The target was a bacterial thioredoxin, a small protein that reduces disulfide bonds in other proteins. The site addressed by the binder, a nanobody, spanned parts of two helices, nearby strands and adjoining loops.

Target sequence: MASAKEISDNEFNDEVLNSDKVVLVDFWAPWCGPCQAMGSILDKVAEYLKEIKFVKVNVDENPEASNTFGVMSIPTLLIFKEGKVADQMIGLQSEDALKKKLSQIK

Starting nanobody: QVQLVESGGGLVRPGGSLRLSCAASGSTLSFVLMGWYRQAPGKQRELVARITSGGRPKYADSVKGRFTISRDNAKNAVYLQMNSLKPEDTAVYYCNAYSVDGGPEDYWGQGTQVTVSS

All structures and outcomes described here were predicted by a structural model, and although plausible, none was verified by measurement.

In the starting complex, the nanobody's CDR2 lay along target residues N13 to D20, while CDR3 reached target T68, F69, K84 and V85. CDR1 touched both regions. Each variant was made from the baseline, the best design up to that point, and compared with it.

The first variant combined the CDR3 mutations N96G and Y98K. Binder N96 had hydrogen-bonded to target K84, while Y98 had rested against that lysine and bonded to the backbone of target V85. Predicted affinity fell sharply, and the model could not place the nanobody reliably. Glycine has no side chain to offer K84, and a new lysine may have repelled it.

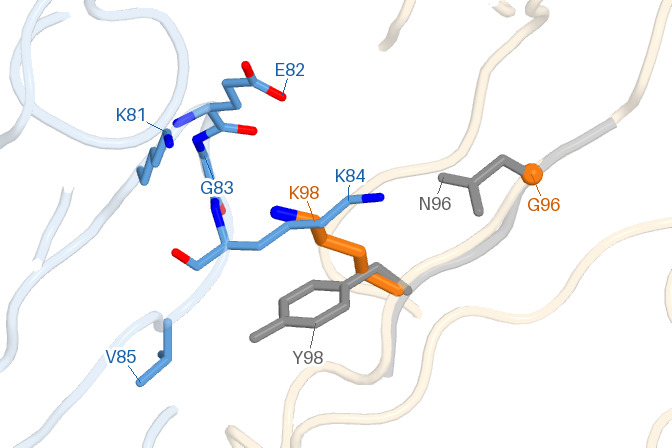
Y98K and N96G overlaid on the baseline pose, with old side chains in gray, new ones in orange and target K81 to V85 in blue. Throughout, dashed lines are the polar contacts of just the one model drawn; the discussion ignores those that don't recur across predictions.

G102P and P104R changed the same loop farther along. Binder G102 had no lasting contact with the target, and P104 only grazed target V85. This variant ranked higher and became the baseline. R104 lay against V85 and hydrogen-bonded to target Q88 and the backbone of target F69. P102 made no stable contact, and binder V32 lost its packing against target L17. Arginine's long reach and hydrogen-bond donors offered a likely explanation, although moving the proline could also have reshaped the loop.

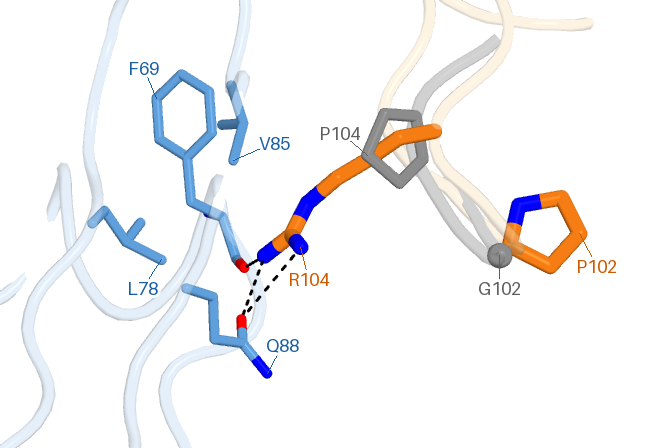
P104R and G102P, with target F69, L78, V85 and Q88.

Next came R50Q in CDR2 and V100T in CDR3. Binder R50 had bonded to the backbones of target L17 and E82 and leaned on E82, while V100 had touched target T68 and F69. Predicted affinity rose, and both mutations were carried forward. Q50 kept the L17 bond and added one to target N18; T100 stayed against F69 and bonded to the T68 backbone. Elsewhere, binder framework residue Y37 gained a hydrogen bond to E82, and binder K58 to the backbone of target S19. Threonine adds a hydroxyl to a valine-like shape, and the shorter glutamine may have let its neighbors settle closer, but their contributions could not be separated.

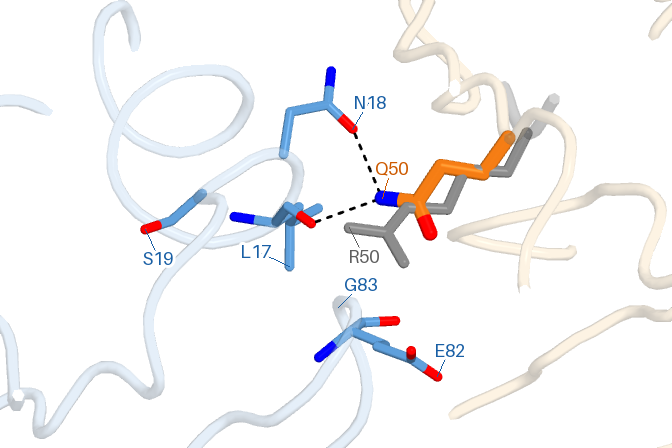
R50Q among target L17, N18, S19, E82 and G83.

Y98R and T100L replaced the binder tyrosine lying on target K84 and the threonine newly bonded to target T68. The variant ranked far lower, with no dependable binding geometry. Leucine cannot make threonine's side-chain hydrogen bond, and arginine probably brought unwelcome positive charge toward K84.

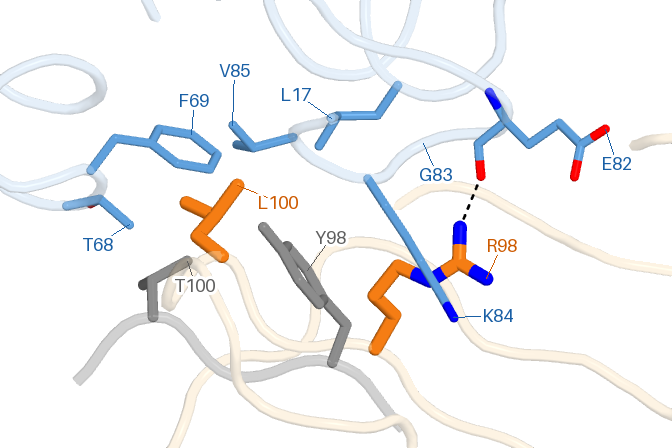
Y98R and T100L, with target T68, F69, K84 and V85.

K58S and D106K altered charged residues in different loops. Binder K58 had formed a salt bridge with target D20 and contacted N18 and S19 beside it, while binder D106 had formed a salt bridge with target K84. Predicted affinity dropped steeply, and the pose became uncertain. Both charge pairs were presumably lost, with like charges now facing each other at K84.

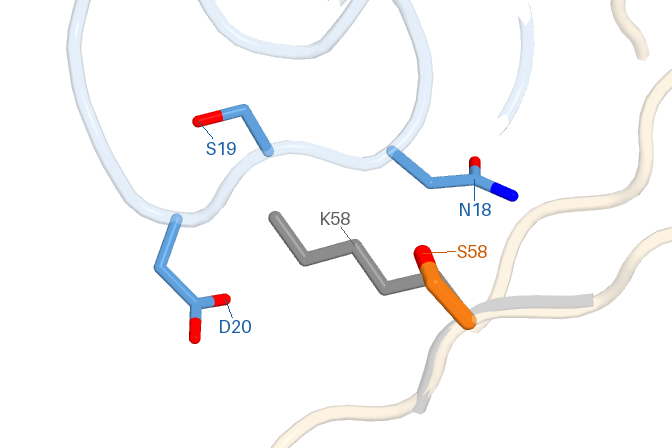
K58S overlaid on the baseline pose beside target N18, S19 and D20.

P57L was paired with Y98H. Binder P57 had only brushed target N18, whereas Y98 had engaged target K84 and V85. This variant ranked lower. The nanobody adopted a different pose, in which H98 touched target M72 and L57 had no consistent partner. Histidine may have been too short to replace tyrosine, though losing the proline could also have loosened CDR2.

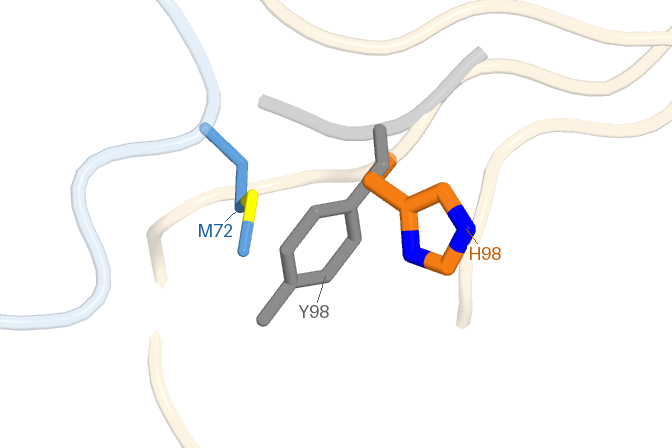
Y98H near target M72, with the old binder laid onto the new pose.

Y98S and D106E changed binder residues that both pressed against target K84, the aspartate also pairing with its charge. A large fall in predicted affinity followed, and no convincing complex emerged. Serine removed the aromatic surface, while glutamate kept the charge but may have held it too far out.

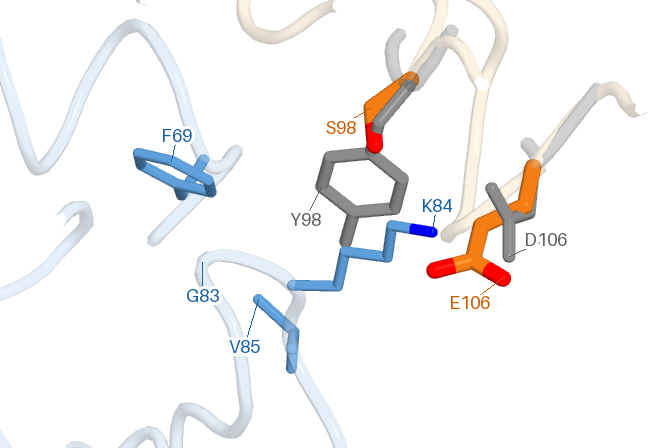
Y98S and D106E on the baseline pose, with target F69, G83, K84 and V85.

N96F and Y98F put phenylalanines where the binder had hydrogen-bonded to target K84 and the target V85 backbone. The result ranked far below the baseline and could not be positioned with confidence. Phenylalanine preserves tyrosine's ring but can make neither bond, which suggested that nonpolar contact alone did not satisfy this patch.

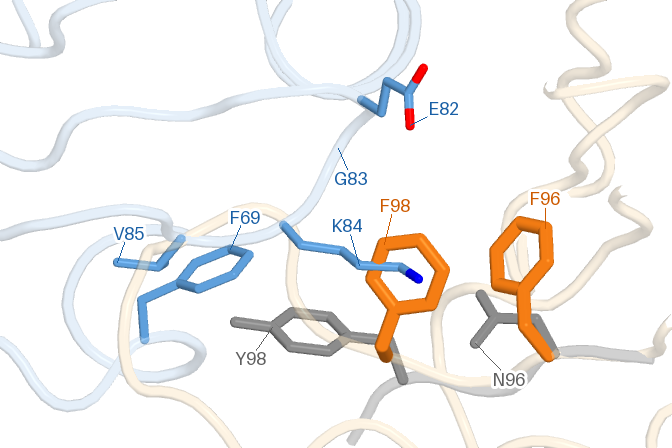
Y98F and N96F on the baseline pose, near target F69 and E82 to V85.

Q50R and R104P restored starting residues. Binder Q50 had bonded to target L17 and N18, and R104 had reached target F69, V85 and Q88. Predicted affinity fell a long way, leaving no trustworthy pose. Losing the bonds of Q50 and R104 probably contributed. Yet the starting design had held a pose with both restored residues, so the surrounding sequence, now containing P102 and T100, may have mattered too.

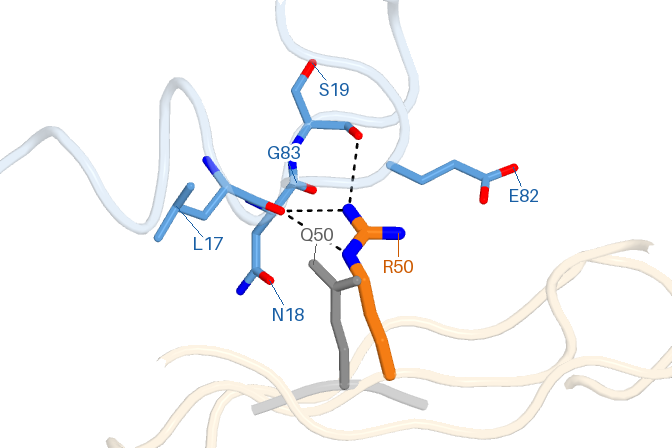
Q50R, with target L17, N18, S19, E82 and G83.

Another variant joined T52I to R104K. Binder T52 had nestled against target N13 and L17 and hydrogen-bonded to N13, while R104 had bonded to target F69 and Q88. It ranked much lower, and its placement was unresolved. Isoleucine adds bulk and lacks a hydroxyl. Lysine keeps arginine's charge but not its broad, branched tip, which may have been needed to span separate partners.

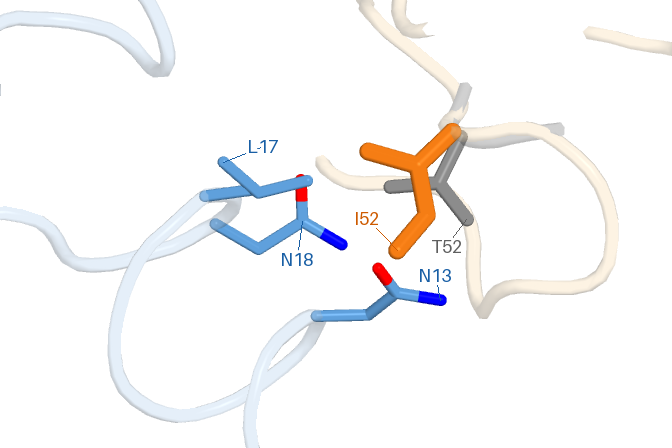
T52I on the baseline pose beside target N13, L17 and N18.

Y98I and R104W exchanged the binder side chains that had bonded to the backbones of target V85 and F69, respectively. Predicted affinity fell heavily, with no credible pose to inspect. Both replacements are largely hydrophobic and probably could not reproduce those polar contacts.

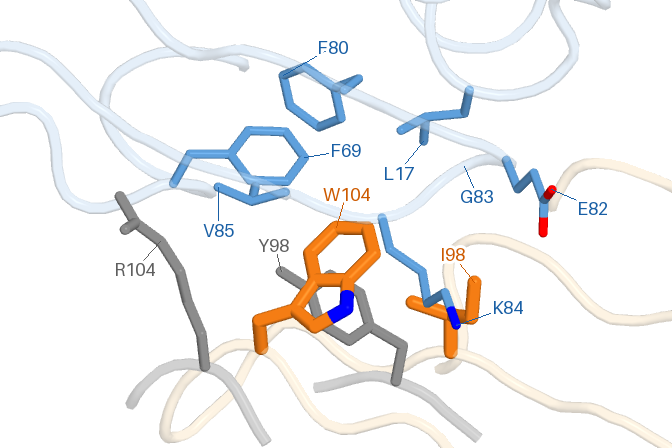
R104W and Y98I, with target residues including F69, F80, K84 and V85.

Q50E and D106Y acted on the binder glutamine bonded to target L17 and N18 and on the aspartate paired with target K84. The variant ranked far lower and lacked a well-defined pose. Tyrosine could not preserve the salt bridge. Glutamate, unlike glutamine, normally cannot donate a side-chain hydrogen bond, and it may also have been repelled by target E82.

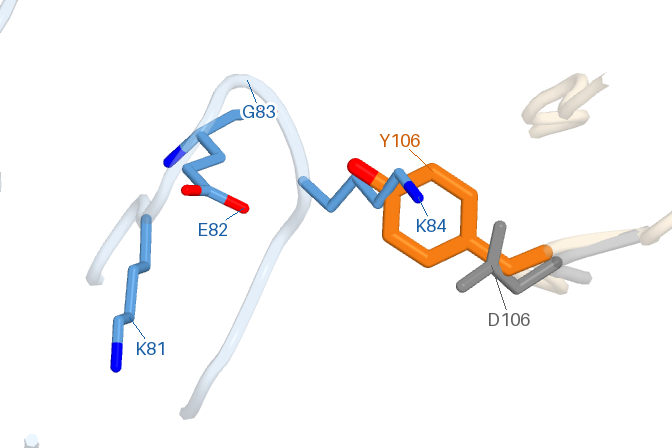
D106Y on the baseline pose, with target K81 to K84.

T52S trimmed the binder residue touching target N13 and L17, while Y98W enlarged the ring lying on target K84. Predicted affinity declined sharply, and the model found no reliable arrangement. Serine may have given up useful packing, and tryptophan, though aromatic, lacks the hydroxyl that likely reached the target V85 backbone.

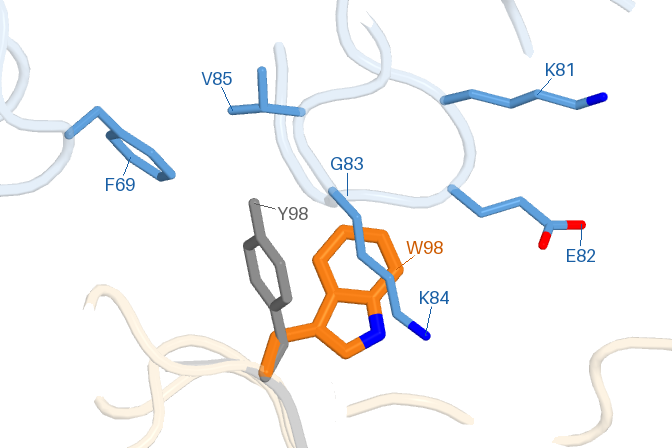
Y98W on the baseline pose, with target F69 and K81 to V85.

K58R and N96E lengthened the binder side chains that had met target D20 and K84, respectively. This pair ranked far beneath the baseline, and its contacts could not be assigned. Both new charges complemented their partners, so the trouble may have been length or shape at either position.

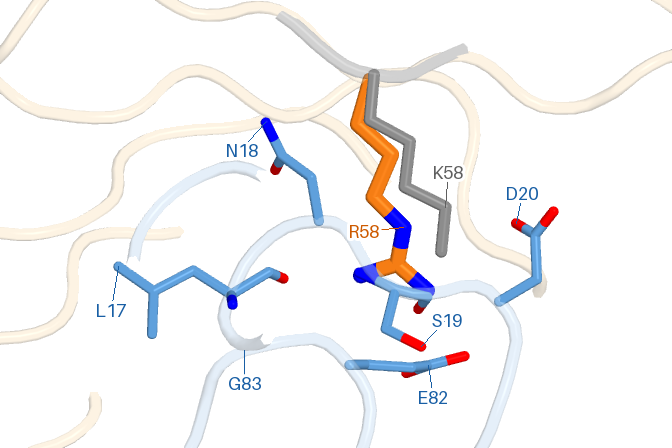
K58R on the baseline pose, with target L17 to D20, E82 and G83.

In CDR1, V32M was combined with L33P. Binder V32 had made only glancing contact with target L17 and T68, and L33 had sat against target G83. Predicted affinity fell greatly, and no clear pose remained. Proline may have distorted the backbone, or methionine may have crowded the interface.

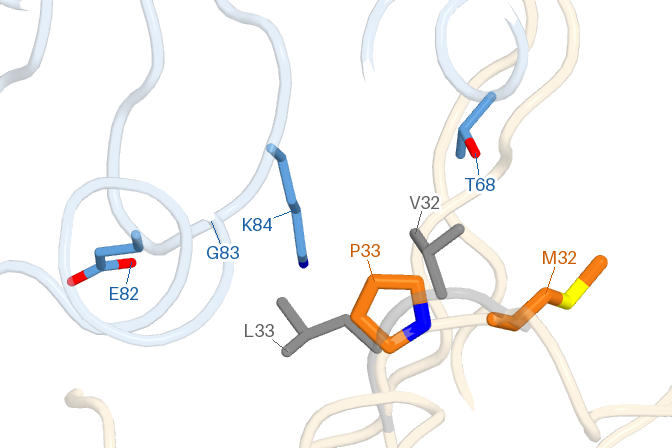
L33P and V32M on the baseline pose, with target T68, E82, G83 and K84.

G55N and N96D changed a CDR2 glycine with no persistent target contact and the binder asparagine hydrogen-bonded to target K84. The variant ranked higher, and both mutations entered the baseline. D96 now formed a salt bridge with K84, while N55 found no regular partner. Aspartate adds negative charge at nearly the same size as asparagine, which could explain the contrast with the variant carrying the longer glutamate. An indirect contribution from G55N remained possible.

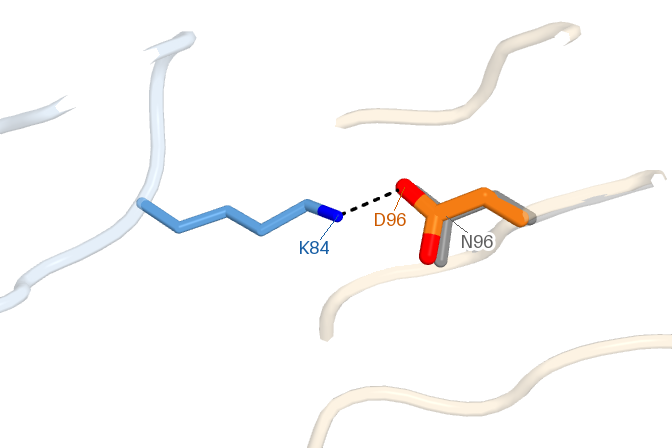
N96D beside target K84.

R56H came together with Y98F. Binder R56 had lain against target N13, formed a salt bridge with target D14 and bonded through its backbone to target N18. Y98 had still contacted target K84 and V85. Predicted affinity dropped far below the baseline's, and the binding geometry was uncertain. Histidine, shorter and mostly neutral, probably lost the salt bridge, while phenylalanine again removed the tyrosine hydroxyl.

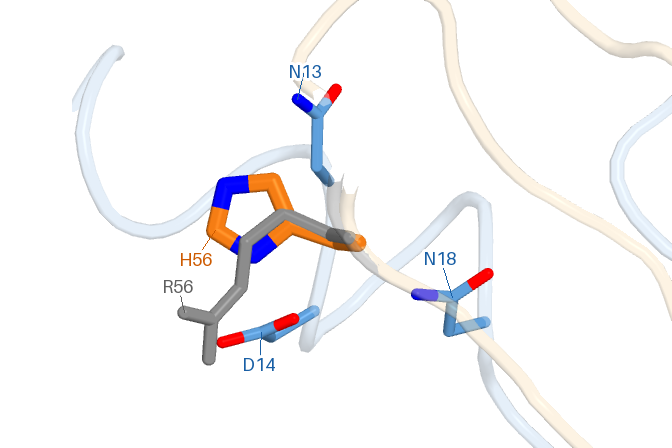
R56H, with target N13, D14 and N18.

Q50Y and K58N replaced CDR2 residues that between them had contacted the target from L17 to D20. The variant ranked much lower, without a settled pose. Tyrosine may have been too bulky for the glutamine's place, and asparagine lacked the charge to pair with D20.

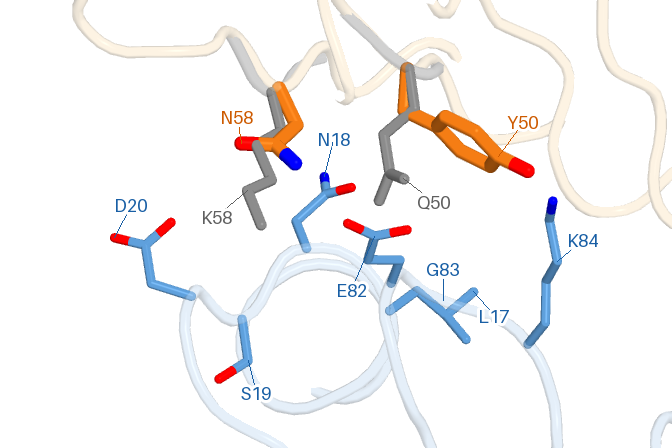
Q50Y and K58N on the baseline pose, with target L17 to D20 and E82 to K84.

Q50R and T100V returned to the starting side chains where binder Q50 had bonded to target L17 and N18, and T100 to the target T68 backbone. Predicted affinity fell. R50 kept the L17 bond and touched target E82, and V100 rested on target T68 and F69, but the bonds these positions had made to N18 and T68 disappeared. Binder T52 also lost its bond to target N13, and binder K58 lost its bond to target S19 and its packing on target D20. This mirrored the earlier gain from the opposite mutations, suggesting that the pair supported a wider polar network.

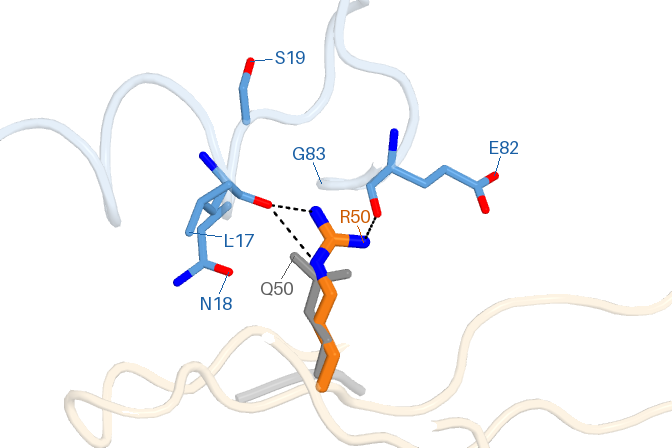
Q50R beside target L17, N18, S19, E82 and G83.

The best design overall carried R50Q, G55N, N96D, V100T, G102P and P104R. It ranked far higher than the starting nanobody, and its interface was predicted with confidence.

Final nanobody: QVQLVESGGGLVRPGGSLRLSCAASGSTLSFVLMGWYRQAPGKQRELVAQITSGNRPKYADSVKGRFTISRDNAKNAVYLQMNSLKPEDTAVYYCDAYSTDPGREDYWGQGTQVTVSS

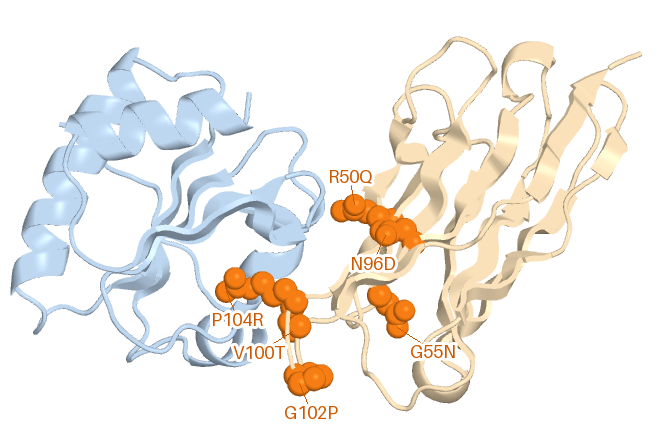
The whole final complex, with the target in pale blue, the binder in pale orange and side chains that differ from the start as orange spheres.

Taken together, the predictions favored a binder that surrounded target K84 with short acidic side chains, D96 and D106, and with a tyrosine at position 98 that also bonded to the target V85 backbone. Nearby, they favored a small hydroxyl-bearing residue, binder T100, against target T68 and F69, and an arginine at position 104 to link target F69, V85 and Q88. Along target N13 to D20, the preferred binder offered neutral hydrogen-bonding groups at Q50 and T52, with positive charges at R56 and K58 facing target D14 and D20. Binder L33 and Y37 completed the interface at target G83 and E82.

The predictions argued against placing positive charge at binder positions 98 and 106 beside target K84, removing salt bridges, or exchanging hydrogen-bonding side chains for hydrophobic bulk. Every variant that replaced binder Y98 ranked lower, as did those containing the seemingly mild K58R, R104K or D106E. Because mutations always came in pairs, these preferences remained inferences, but they pointed to a site where side-chain length and hydrogen-bond geometry needed to match along with charge.